The target is a nuclear transport factor 2 family protein from Alphaproteobacteria, shown here in what may be one domain of its full length: MSNALEDIRETLGAYFDALYFCDADRLSRVFHSAAVYATPDENPFLHRTMTEYFPIVAARQSGSSRNEARRDHIEAIDIAADNIALARVRCTIGTRDFLDFLTLVHVDGKWRIIAKVFKIIEHKQ
The binder is a nanobody of 115 residues, and the first parent sequence is: QVQLQESGGGLVQPGGSLRLSCAASGSISESYPMGWYRQPPGKQREWVATISYNGKAVYADSVKGRFAISRDNAKNTVYLQMNDLKPEDTAVYYCNAADDFRSSWGQGTQVTVSS

The two are predicted to dock like this:
């Protein structure tokens, strides 16, 4: 399909929406079930499976419920071999800005996130 | 900054019960999902349960039906009631407060299910 970039943008848009609304059901549709969530900035090292990550998202008070402005965007998408992609994206949750490196795979006709590795760029006051 | 202190660990026979408590300092109750993790001897830390600020609880499959997580937002305290304990539940149990990107961890409390 000639729409790989468009499909990836759709997946990333749904990812941003799911985080803004803390909607674990939407999040589960954009992540591969085997995906990993990690950041090297935590001690001990923070690594989560989707079974751990989705409940944490569902348990947060959402930016929507706090009437927060949306500040999310895609900085780059690199597509390789029609079934692997990298995306660098940014979003704001509360008072913190995040830089995500997302790895995506195309399986069963859909682009899904298989790895989320991220940094916090600014800290909550 | 949030600080967490676990208590309630100990030695118990298989089939027994323990209740873990985690006291939190500061104003964390409404912004932070709270949870419990455990680290069995010689293994990596694994997730046990998470509770939302509104009291919605989610559990790892290995503890469903045996463990119950709860929170008292007025006391800034999270509890883990552990029933029907098994030798494989032996671990250091850690309290966790996780807003997506900030994790606070306690020092841990040892639970040993002997025999």
């Amino acid at each position: 399909m000639s729409n790989a970039l468009e499909d990836i943008r759709e997946t990333l848009g749904a990812y941003f929406d799911a985080l803004y609304f803390c909607d674990a059901d939407r999040l589960s549709r954009v992540f591969h079930s085997a995906a990993v969530y990690a950041t090297p900035d935590e001690n001990p090292f923070l690594h989560r499976t989707m079974t751990e990550y989705f409940p944490i998202v569902a348990a947060r008070q959402s930016g929507s419920s706090r009437n927060e402005a949306r500040r999310d965007h895609i900085e780059a998408i690199d597509i390789a071999a029609d079934n692997i992609a990298l995306a660098r994206v940014r979003c704001t949750i509360g008072t913190r800005d995040f830089l995500d490196f997302l790895t995506l795979v195309h399986v069963d006709g859909k682009w899904r996130i298989i790895a989320k590795v991220f940094k916090i760029i600014e800290h909550k006051q | 900054q949030v600080q967490l202190q676990e208590s309630g660990g100990g030695l118990v026979q298989p089939g027994g019960s323990l209740r873990l408590s985690c006291a939190a300092s500061g104003s964390i109750s409404e912004s932070y999902p709270m949870g419990w993790y455990r680290q069995p001897p010689g293994k990596q830390r694994e997730w046990v349960a998470t509770i939302s600020y509104n009291g919605k609880a989610v559990y790892a499959d290995s503890v469903k039906g045996r463990f119950a997580i709860s929170r008292d937002n007025a006391k800034n305290t999270v509890y883990l009631q552990m029933n029907d304990l098994k030798p494989e539940d032996t671990a250091v149990y850690y309290c966790n407060a996780a807003d997506d990107f900030r994790s606070s961890w306690g020092q841990g409390t040892q639970v040993t299910v002997s025999s």

Both chains are numbered sequentially, so nanobody numbers here need not match antibody schemes. The site lies on one face of the target. Helices supply Thr51, Pro55, Ile56, Ala58 and Ala59; strands supply Tyr37, Thr39, Leu46, Arg48, Arg96, Phe98, Phe118 and Ile120; loops supply Cys22, Glu42, Arg60 and Gln61. It is a largely greasy surface with three arginines and one glutamate around it. The nanobody meets it with three loops, CDR1, CDR2 and CDR3.

Every structure and every binding effect described here is computed, and none has been measured in an experiment. "The parent sequence" always means the best design so far, and each mutant is compared with it. The first parent has no reliably modelled placement on the target, so its contacts cannot be named.

Does a mutant with valine in place of Ile51 and of Tyr53 in CDR2, and valine in place of Phe101 and threonine in place of Arg102 in CDR3, make a better binder? The old side chains have no dependable contacts to compare.

No, it is predicted to be about the same, and the parent sequence stays. The mutant has no trustworthy placement either, so the model offers no contact-based reason.

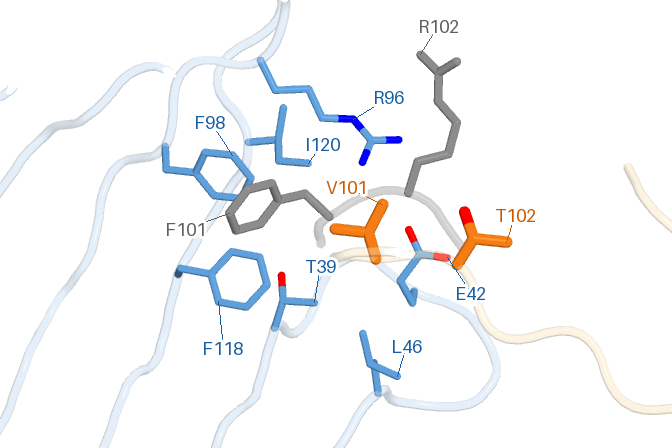
Valine in place of Phe101 and threonine in place of Arg102, with the old side chains gray, the new ones orange and target residues including Glu42, Arg96 and Phe118 blue. Only one of the repeated predictions is pictured each time, with dashes for its possible hydrogen bonds; the text goes by what most predictions agree on, which may be fewer bonds.

Now take glycine in place of Val58 in CDR2, with serine in place of Asn96, serine in place of Ala98 and threonine in place of Ser103 in CDR3. Does this mutant still hold onto the target as well as before? Again, the parent's contacts are unknown.

No, the prediction is that it holds on less well, so the parent sequence is unchanged. No clear pose emerges, and the drop cannot be traced to any one edit.

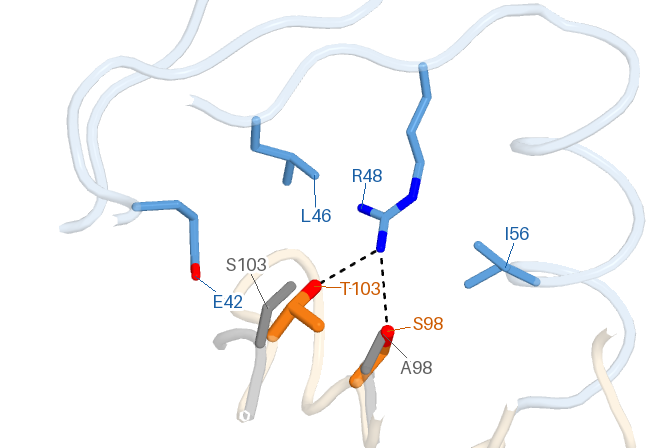
Threonine in place of Ser103 and serine in place of Ala98, near target residues Glu42, Leu46, Arg48 and Ile56.

Imagine a version that differs from the parent sequence only in CDR3: leucine in place of Asp100, tyrosine in place of Arg102 and histidine in place of Ser103. How would its affinity compare? The old residues still have no assigned partners.

Lower affinity is predicted, and the parent sequence stays. The mutant removes two charged side chains, but without a settled pose the contacts cannot say whether that matters.

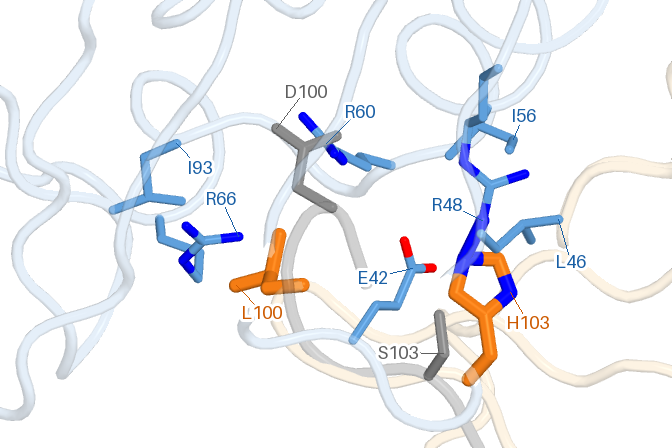
Leucine in place of Asp100 and histidine in place of Ser103, near target residues including Glu42, Arg48, Ile56 and Arg60.

Tell me if this mutant compromises binding: valine in place of Pro33 in CDR1, glycine in place of Ser52 in CDR2 and tyrosine in place of Phe101 in CDR3. What the old residues touch is, once more, unknown.

It doesn't; predicted binding is far stronger, and all three edits pass into a new parent sequence. The model now gives a confident pose. Val33 packs against the target's Ile56 and Ala59, while Gly52 only grazes Ala59. Tyr101 lies against Glu42, Arg96, Phe118 and Ile120 and hydrogen-bonds to Arg96. A plausible reason is that greasy side chains now meet greasy target residues, though the three edits cannot be separated.

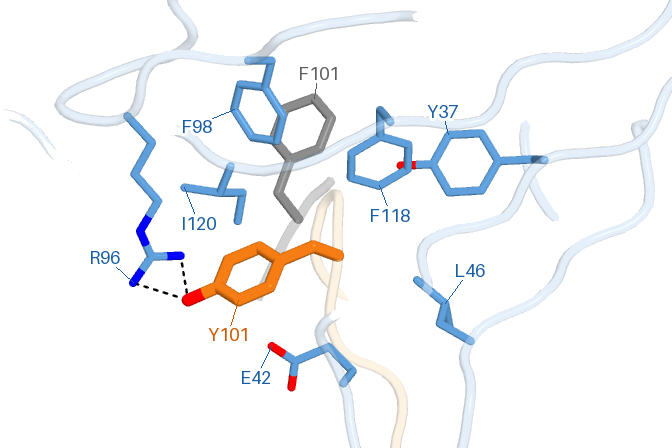
Tyrosine in place of Phe101, near target residues including Glu42, Arg96, Phe118 and Ile120.

Does the next mutant make a better binder? It has tyrosine in place of Gly52, glutamate in place of Asp99, lysine in place of Tyr101 and tyrosine in place of Ser103. In the parent, Gly52 grazes Ala59, and Ser103 lightly meets Leu46 and Arg48. Asp99 forms a salt bridge with Arg96 and a backbone hydrogen bond to Arg48. Tyr101 has the contacts just described.

No, a far worse one is predicted, and the parent sequence stays. The confident pose is gone, so no new contacts can be listed. Lys101 would bring a positive charge toward Arg96, which may contribute, but four edits changed together.

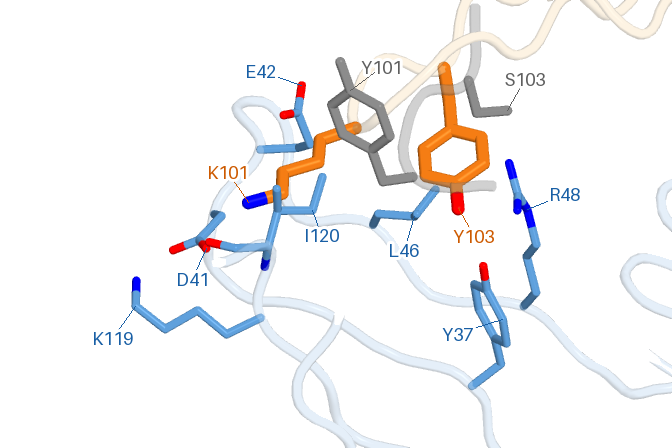
Lysine in place of Tyr101 and tyrosine in place of Ser103, laid onto the parent's pose, near target residues including Glu42, Leu46, Arg48 and Ile120.

Consider threonine in place of Val58, glutamate in place of Asp99 and alanine in place of Asp100. Does this mutant still hold onto the target as well as before? Val58 packs on Pro55 and Ala58; Asp99 bonds to Arg48 and Arg96 as before; Asp100 packs on Phe98 and makes backbone hydrogen bonds to Tyr37 and Arg48.

No, it is expected to hold on far less well, and the parent sequence is kept. The model again loses its confident pose. Alanine is smaller than aspartate and may leave less to pack on Phe98, but the blame cannot be assigned to one edit.

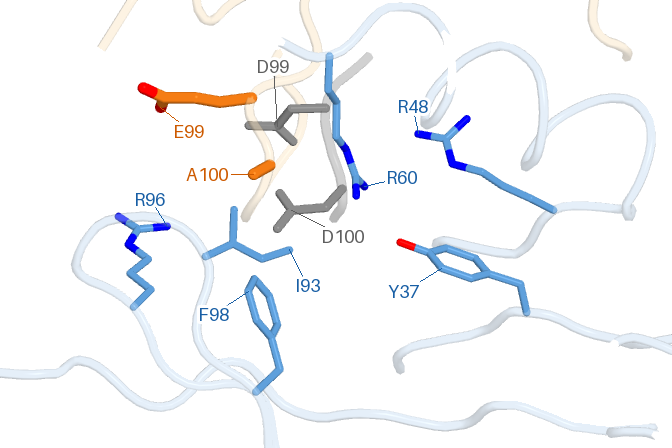
Alanine in place of Asp100 and glutamate in place of Asp99, near target residues including Tyr37, Arg48, Arg60 and Phe98.

Imagine a version that differs from the parent sequence by alanine in place of Lys56, alanine in place of Val58, asparagine in place of Tyr101 and serine in place of Arg102. How would its affinity compare? Lys56 hydrogen-bonds to the backbone of Ala58 and packs on Ala59. Val58 packs on Pro55 and Ala58, and Tyr101 on its patch around Arg96 and Phe118. Arg102 packs on Glu42 and makes a backbone hydrogen bond to Arg48, though it sits near the like-charged Arg96.

Much lower affinity is predicted, and the parent sequence stays. Ala56 just grazes Ala59, and Ala58 has no lasting partner. Asn101 keeps Arg96, Phe118 and Ile120 but not Glu42, and Ser102 retains only the backbone bond. Shrinking four side chains probably costs packing across the interface.

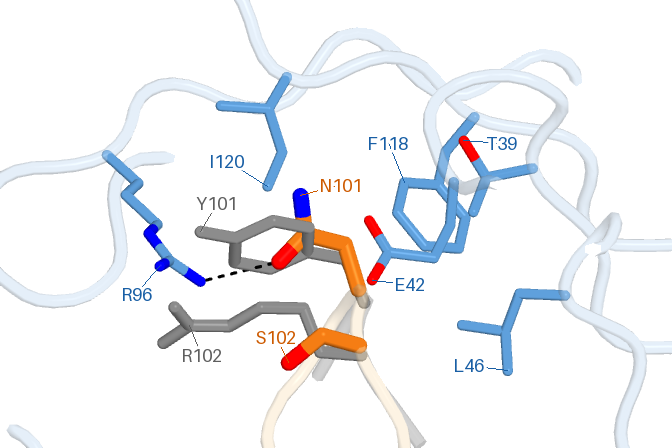
Asparagine in place of Tyr101 and serine in place of Arg102, near target residues including Glu42, Arg96, Phe118 and Ile120.

Tell me if aspartate in place of Ser31 in CDR1, together with glutamine in place of Asn54 in CDR2, compromises binding. Ser31 has no stable partner on the target, and Asn54 lightly meets Gln61.

It doesn't; the model predicts stronger binding, and both edits join the parent sequence. Asp31 now comes near Arg96, and Gln54 still meets Gln61 only lightly. The opposite charges of Asp31 and Arg96 may help, but the pair is untested apart and the contacts are slight.

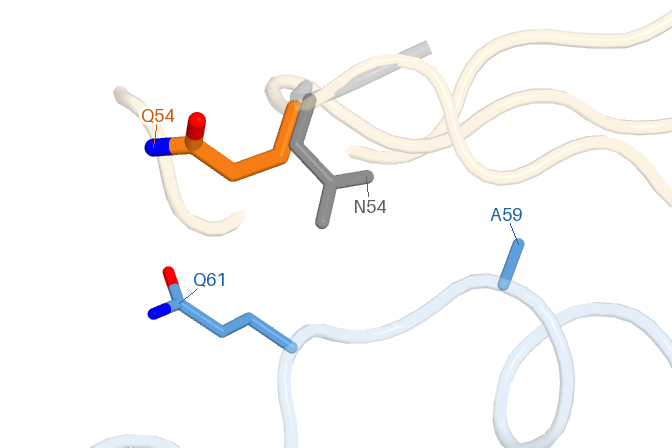
Glutamine in place of Asn54, near target residues Ala59 and Gln61.

Does leucine in place of Val33, along with leucine in place of Tyr101, make a better binder? Val33 packs on Ile56 and Ala59; Tyr101 packs on Glu42, Arg96, Phe118 and Ile120 and hydrogen-bonds to Arg96.

No, a far worse one by prediction, and the parent sequence stays. Yet Leu33 keeps both partners, and Leu101 packs on Thr39, Glu42, Phe118 and Ile120. Arg102 even gains a salt bridge with Glu42, while Thr50 loses Pro55 and Ala98 loses Ile56. These modest changes do not fully explain so large a fall.

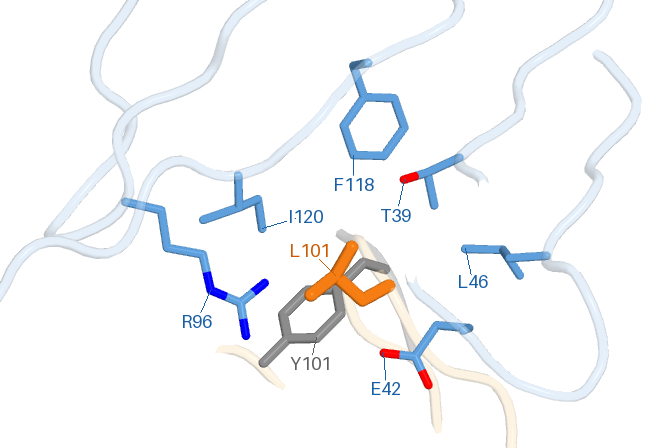
Leucine in place of Tyr101, near target residues including Thr39, Glu42, Arg96 and Phe118.

What of glutamine in place of Gly52 and serine in place of Tyr101: does this mutant still hold onto the target as well as before? Gly52 barely reaches Ala59, while Tyr101 has the same broad contacts.

No, much less well, according to the model, and the parent sequence stands. Gln52 gains a hydrogen bond to the backbone of Gln61, but Ser101 reaches only Phe118 and Ile120. Elsewhere, Thr50 and Val58 lose Pro55, and Lys56 loses its packing on Ala58. Serine is small and polar, so it probably fills the greasy patch poorly, though the edit at 52 may share the blame.

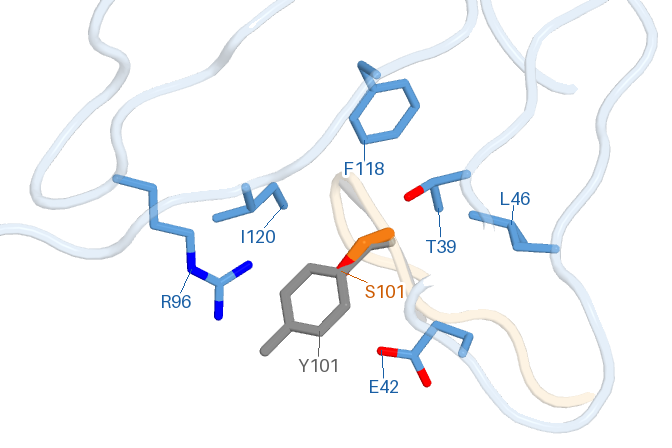
Serine in place of Tyr101, near target residues including Thr39, Arg96, Phe118 and Ile120.

Imagine a version that differs from the parent sequence by leucine in place of Ile28, asparagine in place of Gln54, isoleucine in place of Tyr101 and aspartate in place of Ser103. How would its affinity compare? Ile28 has no steady partner, Gln54 lightly meets Gln61, Tyr101 covers its usual patch, and Ser103 skims Leu46 and Arg48.

Roughly unchanged affinity is predicted, so the parent sequence stays. Leu28 still has no steady partner, and Asn54 lightly meets Ala59 and Gln61. Ile101 loses the Arg96 hydrogen bond but packs on Thr39, Glu42, Phe118 and Ile120. Asp103 packs on Leu46 and forms a salt bridge with Arg48, and Asp100 gains one with Arg96. These new charge pairs may offset the lost hydrogen bond.

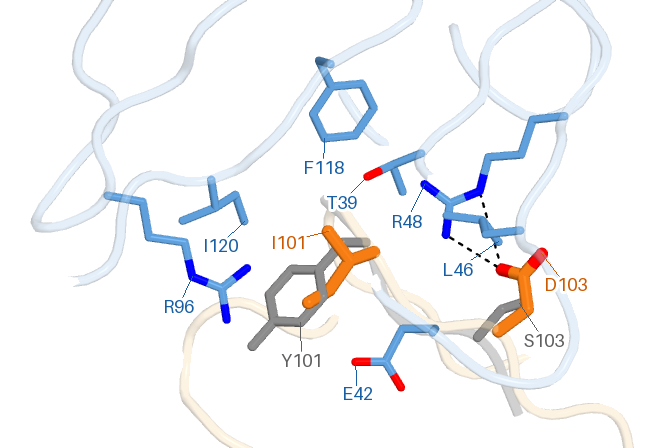
Isoleucine in place of Tyr101 and aspartate in place of Ser103, near target residues including Thr39, Arg48, Arg96 and Phe118.

Tell me if asparagine in place of Asp99, asparagine in place of Asp100 and phenylalanine in place of Tyr101 compromise binding. In this parent, Asp99 makes a backbone hydrogen bond to Arg48. Asp100 pairs with Arg60 in a salt bridge, packs on Phe98 and makes backbone hydrogen bonds to Tyr37 and Arg48. Tyr101 packs as before and hydrogen-bonds to Arg96.

No, predicted binding is intact, about equal to the parent sequence, which stays. Both asparagines keep the backbone bonds, and Asn100 holds Arg60 by a hydrogen bond instead of a salt bridge. Phe101 keeps the packing without the hydrogen bond, and Arg102 gains a salt bridge with Glu42. Asparagine is still polar, which probably lets it stand in for aspartate beside Arg60.

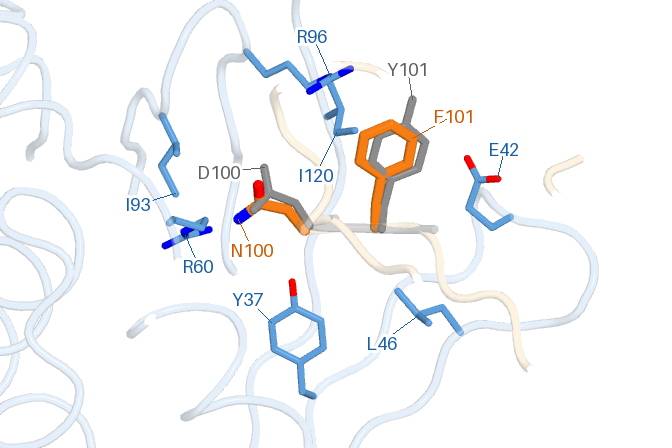
Phenylalanine in place of Tyr101 and asparagine in place of Asp100, near target residues including Tyr37, Glu42, Arg60 and Arg96.

Does threonine in place of Lys56, with threonine in place of Asp100, make a better binder? Lys56 hydrogen-bonds to the backbone of Ala58 and packs on Ala58 and Ala59. Asp100 has the contacts just given, including the salt bridge with Arg60.

No, a far worse one is predicted, and the parent sequence stays. Thr56 only brushes Ala58 and Ala59. Thr100 keeps Phe98 and the backbone bond to Tyr37 but loses Arg60 and Arg48, and Val58 loses Ala58. Threonine has no charge to offer Arg60, a likely part of the cost, though the two edits are not separated.

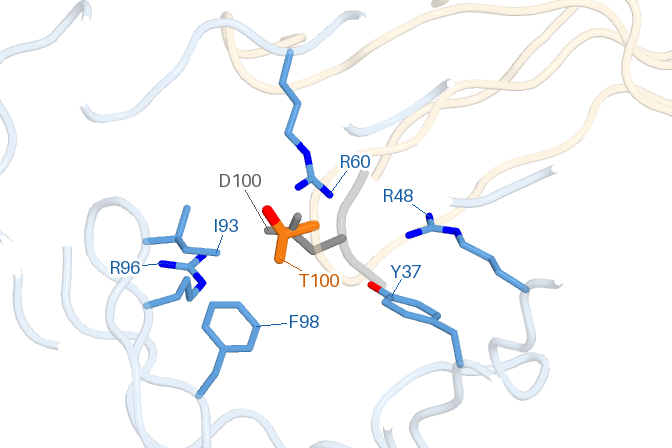
Threonine in place of Asp100, near target residues including Tyr37, Arg48, Arg60 and Phe98.

Take arginine in place of Met34 in CDR1, isoleucine in place of Thr50 in CDR2, and serine in place of Asp99 and isoleucine in place of Tyr101 in CDR3. Does this mutant still hold onto the target as well as before? Met34 has no steady partner, Thr50 packs on Pro55 and Ala59, Asp99 makes its backbone bond to Arg48, and Tyr101 covers its patch and bonds to Arg96.

Yes, and even better, the model predicts; all four edits enter the parent sequence. Arg34 still lacks a steady partner, and Ser99 keeps the backbone bond. Ile50 adds Ile56 to its packing, and Ile101 packs on Thr39, Phe118 and Ile120. Val33 gains Arg60, Gln54 packs on Gln61, and Arg102 gains a salt bridge with Glu42; Ala98 loses Ile56, and Asp100 loses its backbone bond to Arg48. Ile50 is greasier than threonine and probably suits Pro55 and Ile56, but no single edit can claim the gain.

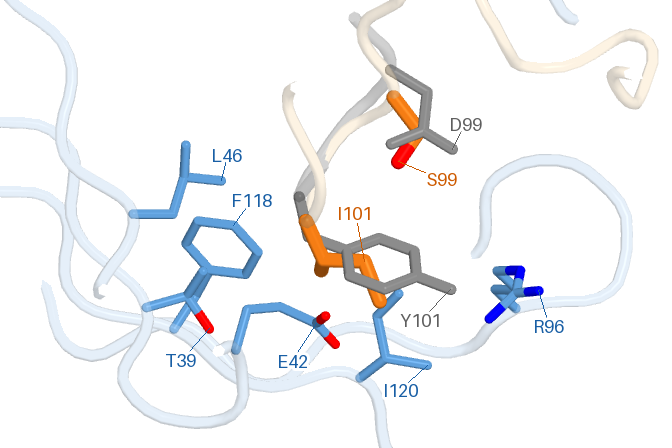
Isoleucine in place of Tyr101 and serine in place of Asp99, near target residues including Thr39, Arg96, Phe118 and Ile120.

Imagine a version that differs from the parent sequence only by glutamate in place of Asp100 and valine in place of Ile101. How would its affinity compare? Asp100 pairs with Arg60, packs on Phe98 and makes a backbone hydrogen bond to Tyr37; Ile101 packs on Thr39, Phe118 and Ile120.

Comparable affinity is predicted, and the parent sequence stays. Glu100 keeps those contacts and adds a salt bridge with Arg96, while Val101 keeps every partner of Ile101. Both edits preserve the character of the side chain, charge at one position and grease at the other, which probably explains the small effect.

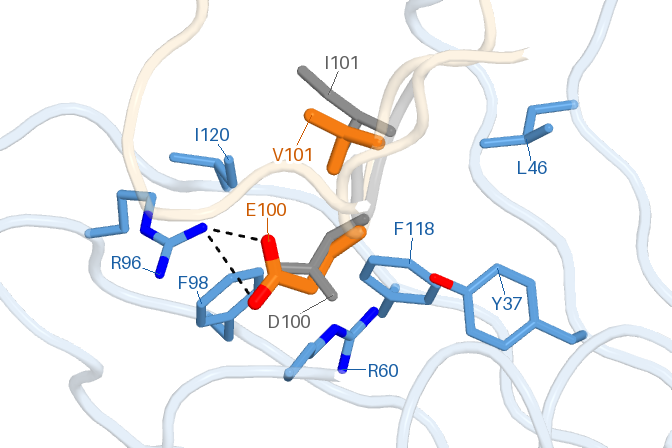
Glutamate in place of Asp100 and valine in place of Ile101, near target residues including Arg60, Arg96, Phe98 and Phe118.

Tell me if aspartate in place of Gly52, leucine in place of Arg102 and histidine in place of Ser103 compromise binding. Gly52 grazes Ala59. Arg102 packs on Glu42, forms a salt bridge with it and makes a backbone hydrogen bond to Arg48. Ser103 lightly meets Leu46 and Arg48.

Yes, binding is predicted to be badly compromised, and the parent sequence stays. No confident pose survives to show new contacts. Leucine cannot form a salt bridge with Glu42, which may be part of the loss, but the other two edits could matter as well.

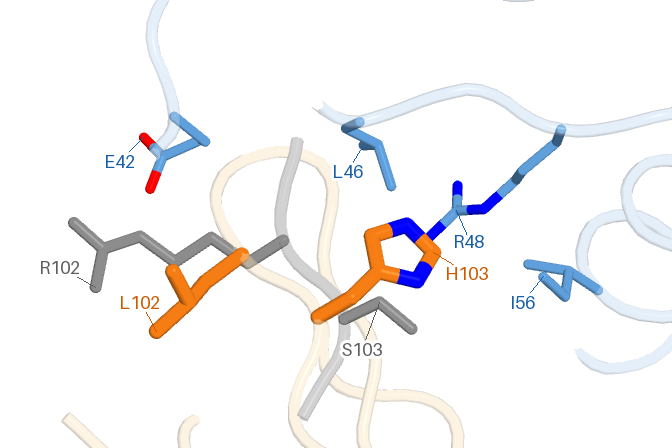
Leucine in place of Arg102 and histidine in place of Ser103, laid onto the parent's pose, near target residues Glu42, Leu46, Arg48 and Ile56.

Does a mutant with glutamate in place of Asp31, aspartate in place of Val33 and lysine in place of Asp100 make a better binder? Asp31 comes near Arg96, Val33 packs on Ile56, Ala59 and Arg60, and Asp100 holds Arg60, Phe98 and Tyr37.

No, a far worse one is predicted, and the parent sequence stays. The modelled placement is no longer reliable. Lys100 would set a positive charge against Arg60, and Asp33 a negative one against Ile56; either could hurt, and the mutant does not say which does.

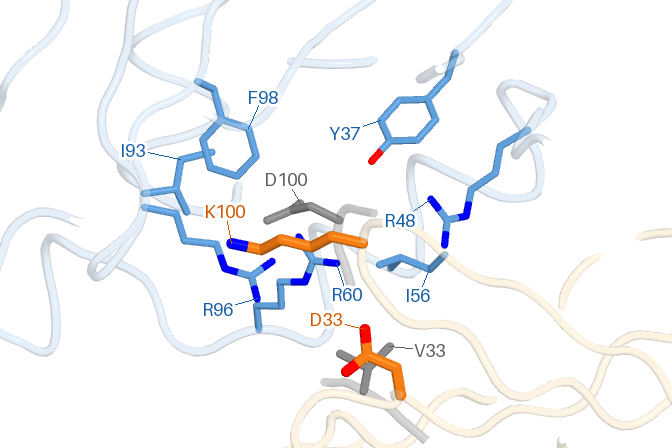
Lysine in place of Asp100 and aspartate in place of Val33, near target residues including Tyr37, Ile56, Arg60 and Phe98.

The overall best is therefore the mutant that brought in Arg34, Ile50, Ser99 and Ile101, on top of the earlier Asp31, Val33, Gly52 and Gln54. It is predicted to bind far better than the first parent, with a confident pose: QVQLQESGGGLVQPGGSLRLSCAASGSISEDYVRGWYRQPPGKQREWVAIIGYQGKAVYADSVKGRFAISRDNAKNTVYLQMNDLKPEDTAVYYCNAASDIRSSWGQGTQVTVSS

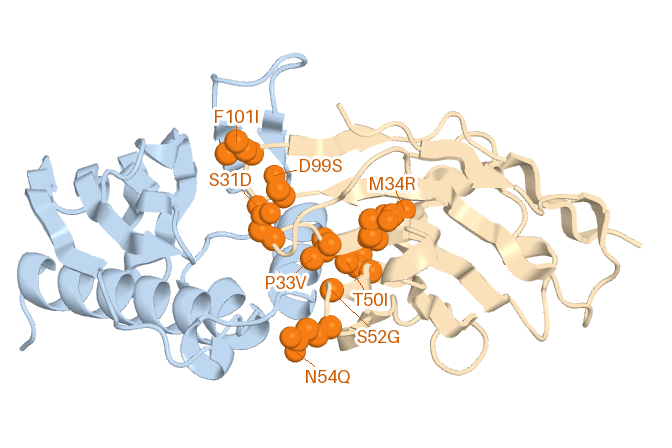
The whole final complex, with the target pale blue, the binder pale orange and the side chains that differ from the start as orange spheres.

What, then, does this target want from a binder? The predictions favor a greasy CDR2 and CDR1 surface against the helices: Val33, Ile50 and Val58 around Pro55, Ile56, Ala58 and Ala59, with framework Trp47 also on Pro55. Lys56 adds a hydrogen bond to the backbone of Ala58, and both mutants that replace it fall far behind. Gly52 is best left alone, since tyrosine, glutamine and aspartate there all appear in much weaker mutants, though never by themselves.

In CDR3, position 100 favors a side chain that can engage Arg60. Aspartate, glutamate and asparagine all serve, while alanine, threonine and lysine come with large losses. Position 101 favors a side chain that packs on Phe118 and Ile120: tyrosine, phenylalanine, isoleucine and valine all appear in mutants that hold up, so neither the ring nor the hydrogen bond to Arg96 seems essential. Lysine, asparagine and serine are poor bets, and leucine's failure alongside Leu33 remains unexplained. Arg102 is worth keeping for Glu42. Position 99 tolerates asparagine and serine, which keep the backbone bond to Arg48, whereas glutamate appears only in mutants that fail badly.

The things to avoid are positive charge beside the target's arginines, a charge in the greasy pocket near Ile56, and trimming several packing side chains at once. Because most edits arrived in groups, these are leanings to test one at a time.